# Shaping a minibinder for 5-hydroxyisourate hydrolase

The target is 5-hydroxyisourate hydrolase from Vibrionaceae, an enzyme of uric acid breakdown. The site is a patch of strands bearing hydrophobic and aromatic side chains, bordered by loops that offer backbone hydrogen bonds.

Target sequence: MKLTAALLTLTTVVSTSALADISVHVLDTNKGMPGRNIEVSLYENVGDNWKLIDKQTTDENGRVKKFDFGESLNYRVVFDVKQFFSSQNVDAFYEQIPVDFKIKNKNEHYHIPLLLSPYAYSTYRGN

Starting minibinder, 63 residues: QNESSVDSPEYKKIMKEFLEEMQNAGPGEIVKVLRKYKKKIKKFYAKNALEFLTYLEETMKNQ

Predicted complex (target, then binder):
Amino acid sequence: MKLTAALLTLTTVVSTSALADISVHVLDTNKGMPGRNIEVSLYENVGDNWKLIDKQTTDENGRVKKFDFGESLNYRVVFDVKQFFSSQNVDAFYEQIPVDFKIKNKNEHYHIPLLLSPYAYSTYRGN
Amino acid sequence: QNESSVDSPEYKKIMKEFLEEMQNAGPGEIVKVLRKYKKKIKKFYAKNALEFLTYLEETMKNQ
């Protein structure tokens, strides 16, 4: 039921567990600033096919604070960095940066940090 | 006016070195590199970068 979540949230208190979601955070190491206004797409793997389940943009602090899980345990976040660099008139090698990961369960928070520059990046498993 | 700003060439050079060290660090070295660079960038009033490094340090320590 597409709107069942709204009905459940009116009557259900789920304040006991930590956030059960996916977050991302981008630091532009070329400038030492947050990676703002970067489009981030979340996919899940269903039957060996990647299905787009959400798309959000990093905020003024370089974050997407919350993506909800889909039904699977295998996810891909794609950072669309092409327009980020081109809008700054920066010549860059990367256009998109995919990060594929597997979650253990949907009761935990999974944080995906991205240290970003035009010709190099790093990502790490976070909580 | 303030030579220690995030617009300075010195700050940008430090952040480039930071990425290089993070890329070369083994898993057990990540927290040490984060702490080193938090100290190095403190004088530049780099609030957003300091918050990023602090958050990343906390997540890496709690593995």
């Amino acid at each position: 039921m597409k709107l069942t979540a709204a009905l459940l949230t009116l009557t259900t208190v789920v304040s006991t567990s930590a956030l059960a979601d996916i977050s991302v955070h981008v630091l532009d190491t070329n400038k030492g600033m947050p990676g703002r206004n970067i489009e981030v797409s979340l996919y899940e793997n269903v039957g060996d096919n990647w299905k787009l389940i959400d798309k959000q943009t990093t905020d003024e602090n370089g974050r997407v604070k919350k993506f909800d899980f889909g039904e699977s345990l295998n996810y891909r976040v794609v950072f669309d960095v092409k327009q980020f660099f081109s809008s700054q008139n920066v010549d860059a090698f990367y256009e998109q940066i995919p990060v594929d990961f597997k979650i253990k369960n949907k009761n935990e928070h999974y944080h995906i940090p991205l240290l970003l520059s035009p010709y190099a990046y790093s990502t790490y498993r976070g909580n | 006016q303030n030579e220690s700003s995030v617009d300075s060439p010195e700050y940008k050079k430090i952040m480039k070195e930071f990425l290089e060290e993070m890329q070369n660090a083994g898993p057990g070295e990540i927290v040490k590199v984060l702490r080193k660079y938090k100290k190095k960038i403190k004088k530049f009033y780099a609030k957003n970068a300091l918050e990023f490094l602090t958050y990343l340090e906390e997540t890496m320590k709690n593995q």

All structures and binding outcomes here are computational predictions, and none comes from an assay. Every edit is in the binder, and each mutant is compared with the template, the best design so far.

## The hydrophobic center and its edges

L19R puts a charge in helix 1, where the leucine rests against target Thr29, Leu115 and Ala120. The edit is expected to leave affinity about the same, so the template stays. Arginine keeps only the Thr29 contact, but a new salt bridge from binder Glu51 to target Arg63 may compensate.

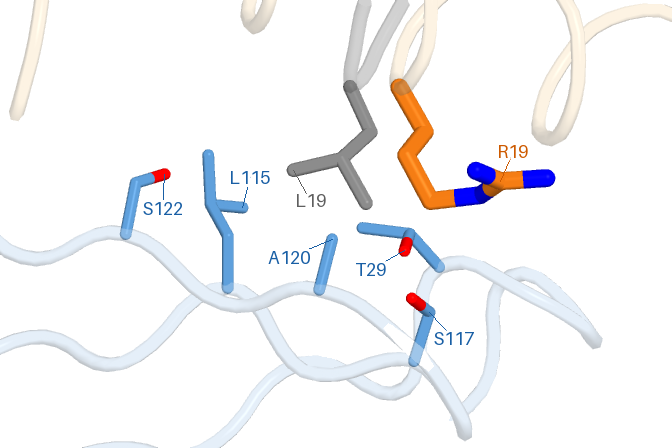
L19R, with the old side chain gray, the new one orange, and target residues including Thr29, Leu115 and Ala120 blue. Only one of the repeated predictions is pictured each time, with dashes for its possible hydrogen bonds; the text goes by what most predictions agree on, which may be fewer bonds.

F52Y adds a hydroxyl to a helix 3 ring lying on target His25, Val26, Leu27 and Leu115. Grafting it onto the template leaves the predicted grip essentially unchanged, and it is not kept. Tyrosine preserves the packing and hydrogen-bonds to the backbone of target His25 and Leu114, perhaps just repaying the cost of burying a polar group.

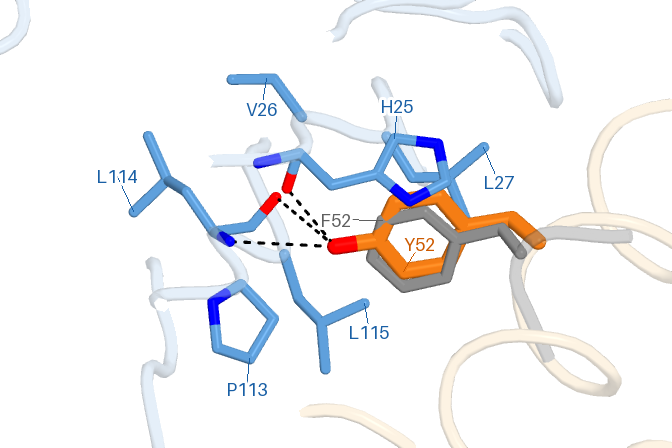
F52Y beside target His25, Leu27, Leu114 and Leu115.

Consider F52L with Y55A, which removes that same ring and a tyrosine touching target His111. The pair hurts predicted binding and is dropped. The mutant cannot be placed reliably on the target, so lost aromatic packing is only a plausible explanation.

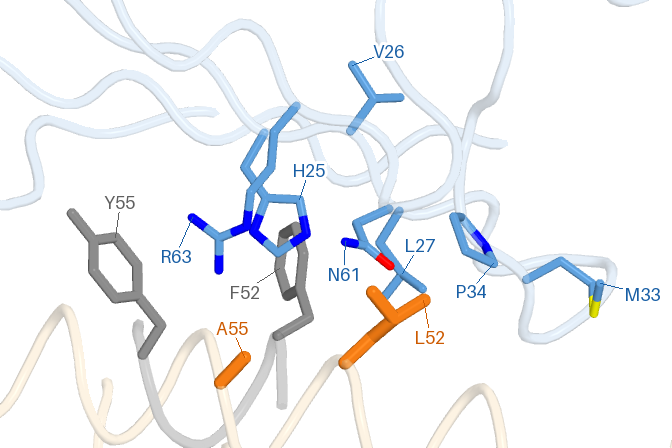
F52L and Y55A with target His25, Leu27, Pro34 and Arg63.

L53I reshapes a leucine that just grazes target Leu27. Modelled binding is largely unaffected, and the template stands. Isoleucine makes no lasting target contact, suggesting that this position is peripheral.

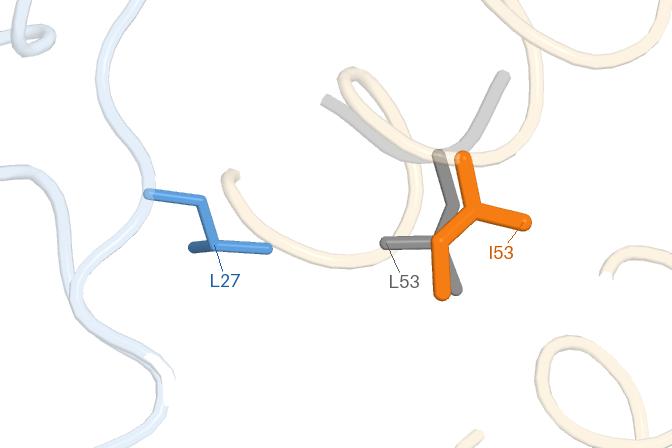
L53I near target Leu27.

M15F, F18V and Q63R arrive together. In the template, binder Met15 touches target Gly32, binder Phe18 meets target Leu115, and binder Gln63 hydrogen-bonds to target Arg125. The mutant ranks far lower for predicted binding and is discarded. No trustworthy bound arrangement emerges, and the loss cannot be assigned to any one edit.

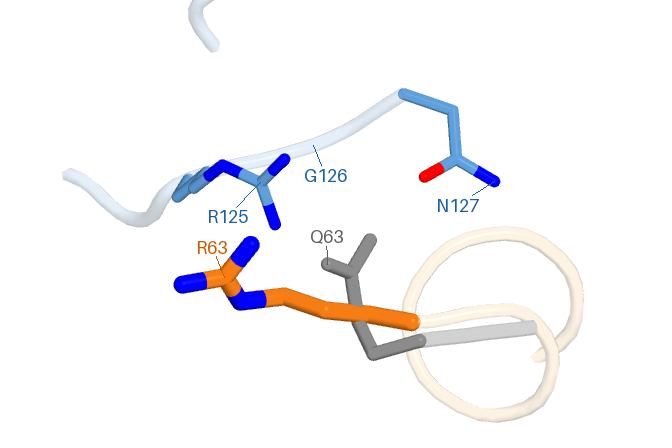
Q63R laid onto the earlier design's pose, beside target Arg125, Gly126 and Asn127.

## Around the target's C-terminus and central strands

T59E lengthens a helix 3 threonine that only brushes target Gly126 and Asn127. The mutant is predicted to be an improved binder and becomes the template. Glutamate settles against target Gly126, so its extra reach may help.

Distant contacts shift too and could contribute. Binder Val6 meets target Lys31, binder Lys12 bonds to the backbone of target Asn30, and binder Tyr11 moves its hydrogen bond from the backbone of target Gly32 to that of Thr29.

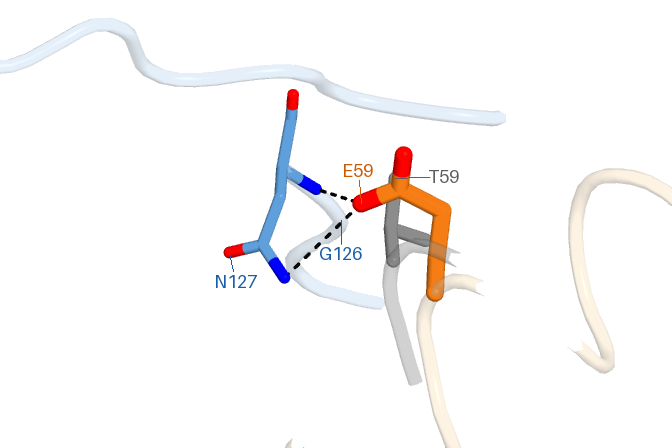
T59E beside target Gly126 and Asn127.

Q23I replaces a glutamine bonded to the backbone of target Tyr121, while L56F enlarges a leucine lying against target Pro113. Together they are expected to lower affinity, and neither is kept. The phenylalanine adds contact with target Tyr124, but isoleucine merely skims the surface. Its side chain cannot hydrogen-bond, which may outweigh the added packing.

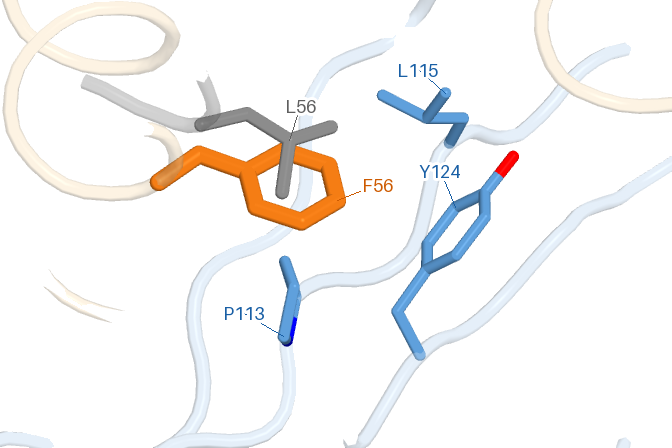
L56F with target Pro113, Leu115 and Tyr124.

N48T and F52L shrink an asparagine touching target Pro34 and the central ring, which now also reaches target Pro113. Adding them to the template greatly loosens its predicted grip, so they are dropped. There is no dependable complex to inspect. Both mutants containing F52L lose ground, hinting that this position needs a ring, though neither isolates the edit.

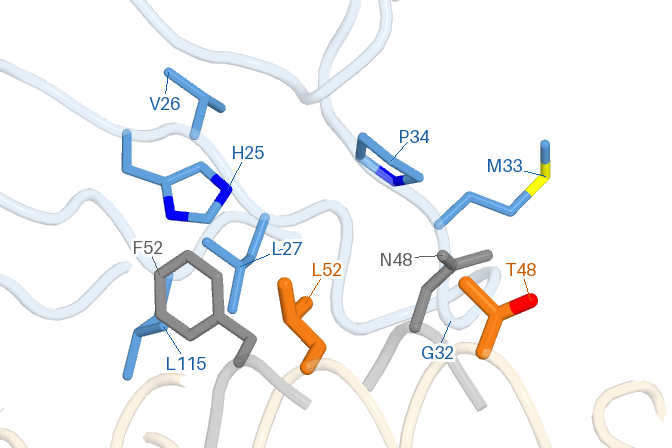
F52L and N48T with target His25, Leu27, Pro34 and Leu115.

Now take M15S with Q63L. Binder Met15 currently leans on target Thr29, and binder Gln63 bonds to the backbone of target Arg125. The pair badly hurts computed binding and is set aside. Serine bonds to the backbone of target Thr29, while leucine lies against target Arg125 and Gly126. Packing and hydrogen bonding have swapped places, and apparently at least one trade is poor.

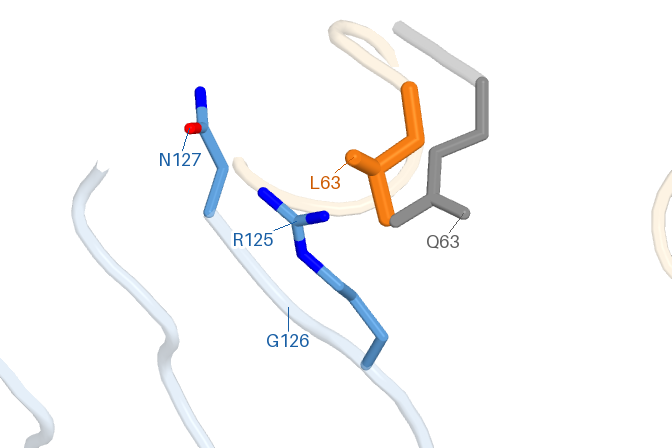
Q63L beside target Arg125, Gly126 and Asn127.

## The flanks at target Ser122 and His25

Q23N, Y55E and M60F alter three separate spots. The glutamine bonds to the backbone of target Tyr121, the tyrosine now has no stable partner, and the methionine hardly reaches target Tyr124 and Arg125. Predicted binding improves, and all three enter the template.

The shorter binder Asn23 keeps the backbone bond and adds one to target Ser122. Binder Glu55 hydrogen-bonds to target His25 and forms a salt bridge with target Arg63, while binder Phe60 rests against target Tyr124. Each looks chemically well matched, but their contributions cannot be separated.

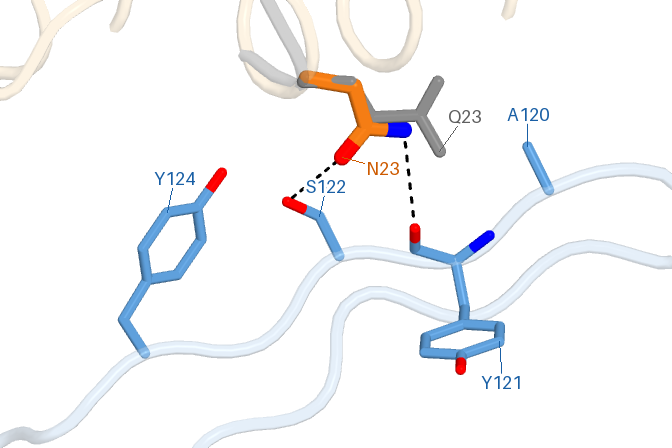
Q23N with target Ala120, Tyr121, Ser122 and Tyr124.

S4Y changes a loop serine with no persistent target contact, and N48F replaces the asparagine on target Pro34. Against the template, this mutant ranks higher for predicted binding, and both edits carry forward. Binder Phe48 spreads across target His25, Leu27, Met33 and Pro34, while binder Tyr4 finds no regular partner. Covering that largely nonpolar patch is a plausible reason, although N48F is never tried alone.

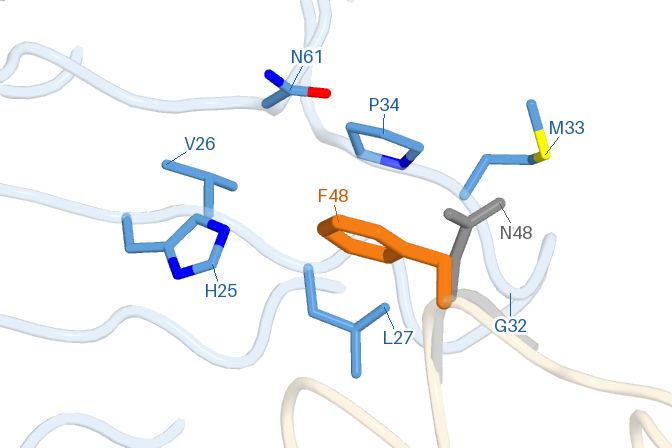
N48F with target His25, Leu27, Met33 and Pro34.

## Helix 1 and the binder's N-terminal loop

V6M, M15L and L19I exchange one hydrophobic side chain for another. The valine touches target Lys31, the methionine target Thr29, and the leucine target Thr29, Leu115 and Ala120. The mutant is modelled as a severely compromised binder and is rejected.

Binder Met6 makes only glancing contact, Leu15 keeps its predecessor's partner, and Ile19 shifts from target Thr29 toward target Tyr119 and Tyr121. Binder Tyr11 and Lys12 lose their bonds to the target backbone, suggesting that side-chain shape helps seat this helix.

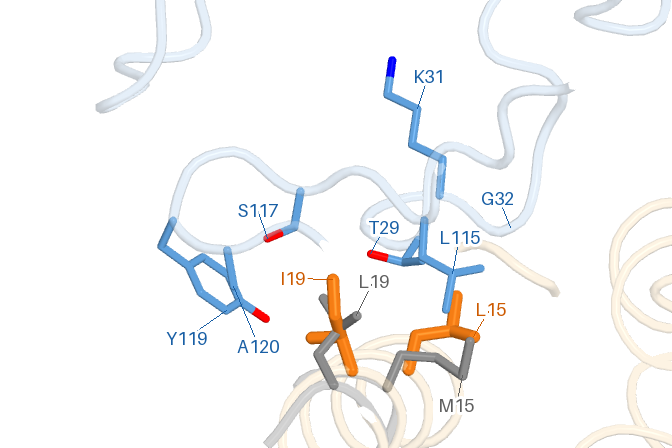
L19I and M15L with target Thr29, Leu115, Tyr119 and Ala120.

N23F replaces the asparagine bonded to target Ser122 and the Tyr121 backbone. It is expected to lower affinity sharply, so asparagine stays. The ring loses those bonds and scarcely reaches target Tyr124, while binder Leu19 loses contact with target Ala120. This spot appears to reward polar pairing over hydrophobic bulk, consistent with the mutant containing Q23I.

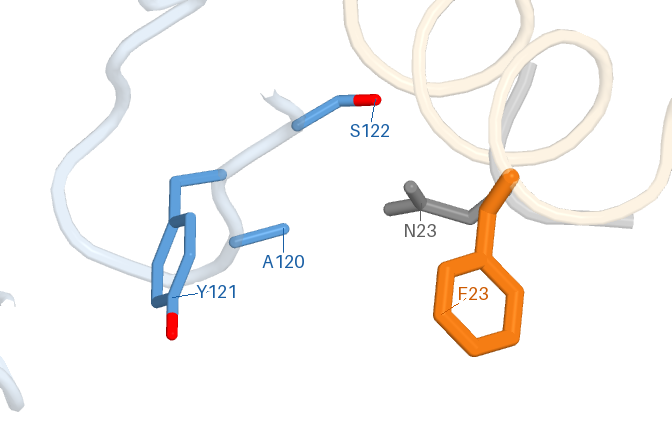
N23F beside target Ala120, Tyr121 and Ser122.

V6I enlarges the valine against target Lys31, and I30V trims a helix 2 isoleucine against target Tyr124. Grafting them on loosens the predicted grip, and the template is retained. Binder Ile6 moves to target Met33, binder Val30 loses steady contact, and binder Lys12 gives up its bond to target Asn30. Either edit could be responsible.

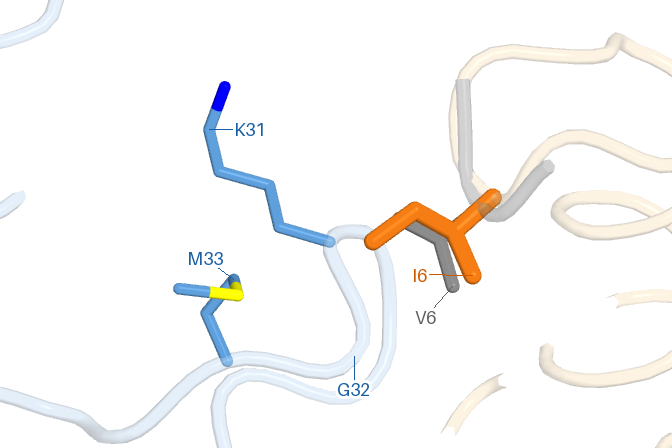
V6I with target Lys31, Gly32 and Met33.

What about V6I and I30V together with E3P, at a loop glutamate that has no steady target partner? This combination hurts predicted binding and is not kept. Neither binder Pro3 nor Val30 holds a target contact, and binder Ile6 only brushes target Lys31 and Met33. Proline apparently fails to rescue the other two edits.

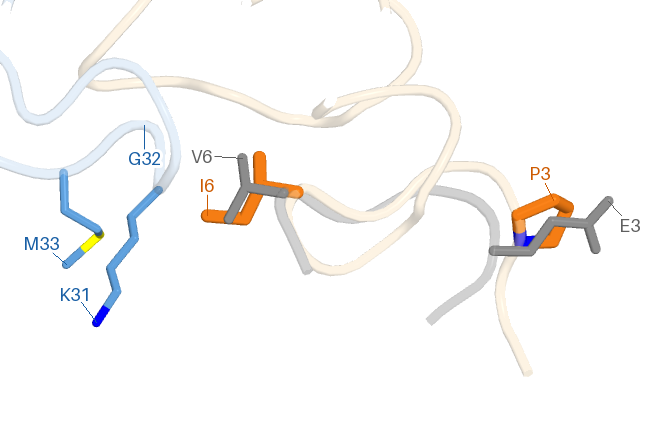
V6I and E3P with target Lys31, Gly32 and Met33.

Y11M removes a tyrosine that covers target Gly32 and bonds to the backbone of target Thr29. Computed binding suffers greatly, and tyrosine stays. The mutant's placement is too uncertain to read contacts from, but methionine lacks both the flat ring and the hydroxyl that probably secure this target loop.

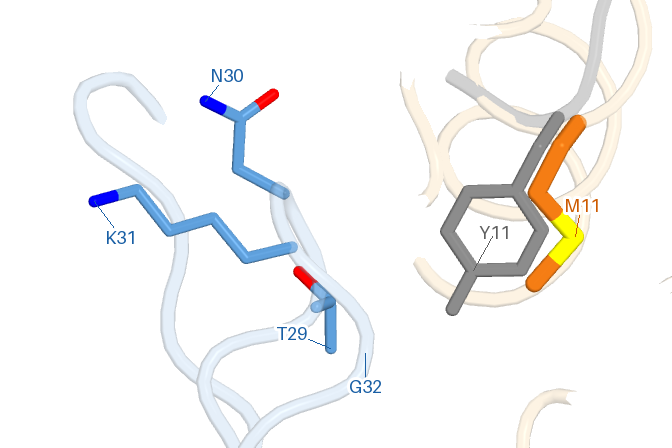
Y11M with target Thr29, Asn30, Lys31 and Gly32.

## The whole interface

The best design carries S4Y, Q23N, N48F, Y55E, T59E and M60F. It is predicted to bind far better than the start, with a confidently modelled interface.

Final sequence: QNEYSVDSPEYKKIMKEFLEEMNNAGPGEIVKVLRKYKKKIKKFYAKFALEFLTELEEEFKNQ

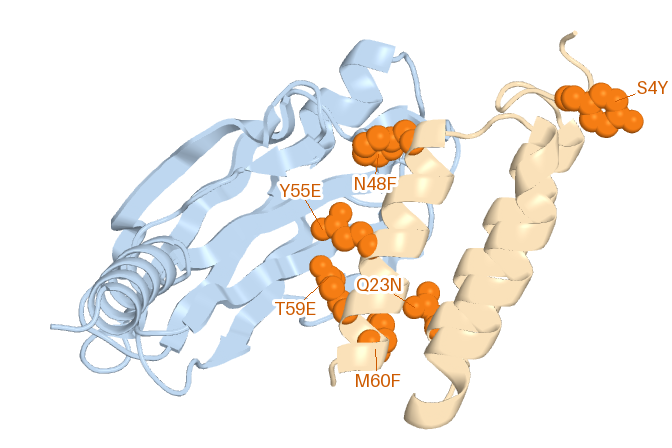
The final complex, with the target pale blue, the binder pale orange and side chains that differ from the start as orange spheres.

The predictions favor an aromatic center: phenylalanine at binder position 48 and phenylalanine or tyrosine at 52, over target His25 and Leu27. Alongside, hydrophobic binder residues 18, 19, 22, 30, 56 and 60 cover target Pro113, Leu115 and Tyr124, although position 19 tolerates arginine in the starting design.

At the rim, they favor well-placed polar groups. These are binder Tyr11 at the target's Thr29 backbone, binder Asn23 at target Tyr121 and Ser122, binder Glu55 by target His25 and Arg63, and binder Glu59 at the target's C-terminus.

The clearest things to avoid are methionine at binder position 11 and phenylalanine at 23. With less certainty, because the edits come in groups, the predictions also favor avoiding leucine at 52 and leaving binder Val6, Met15, Ile30 and Gln63 as they are.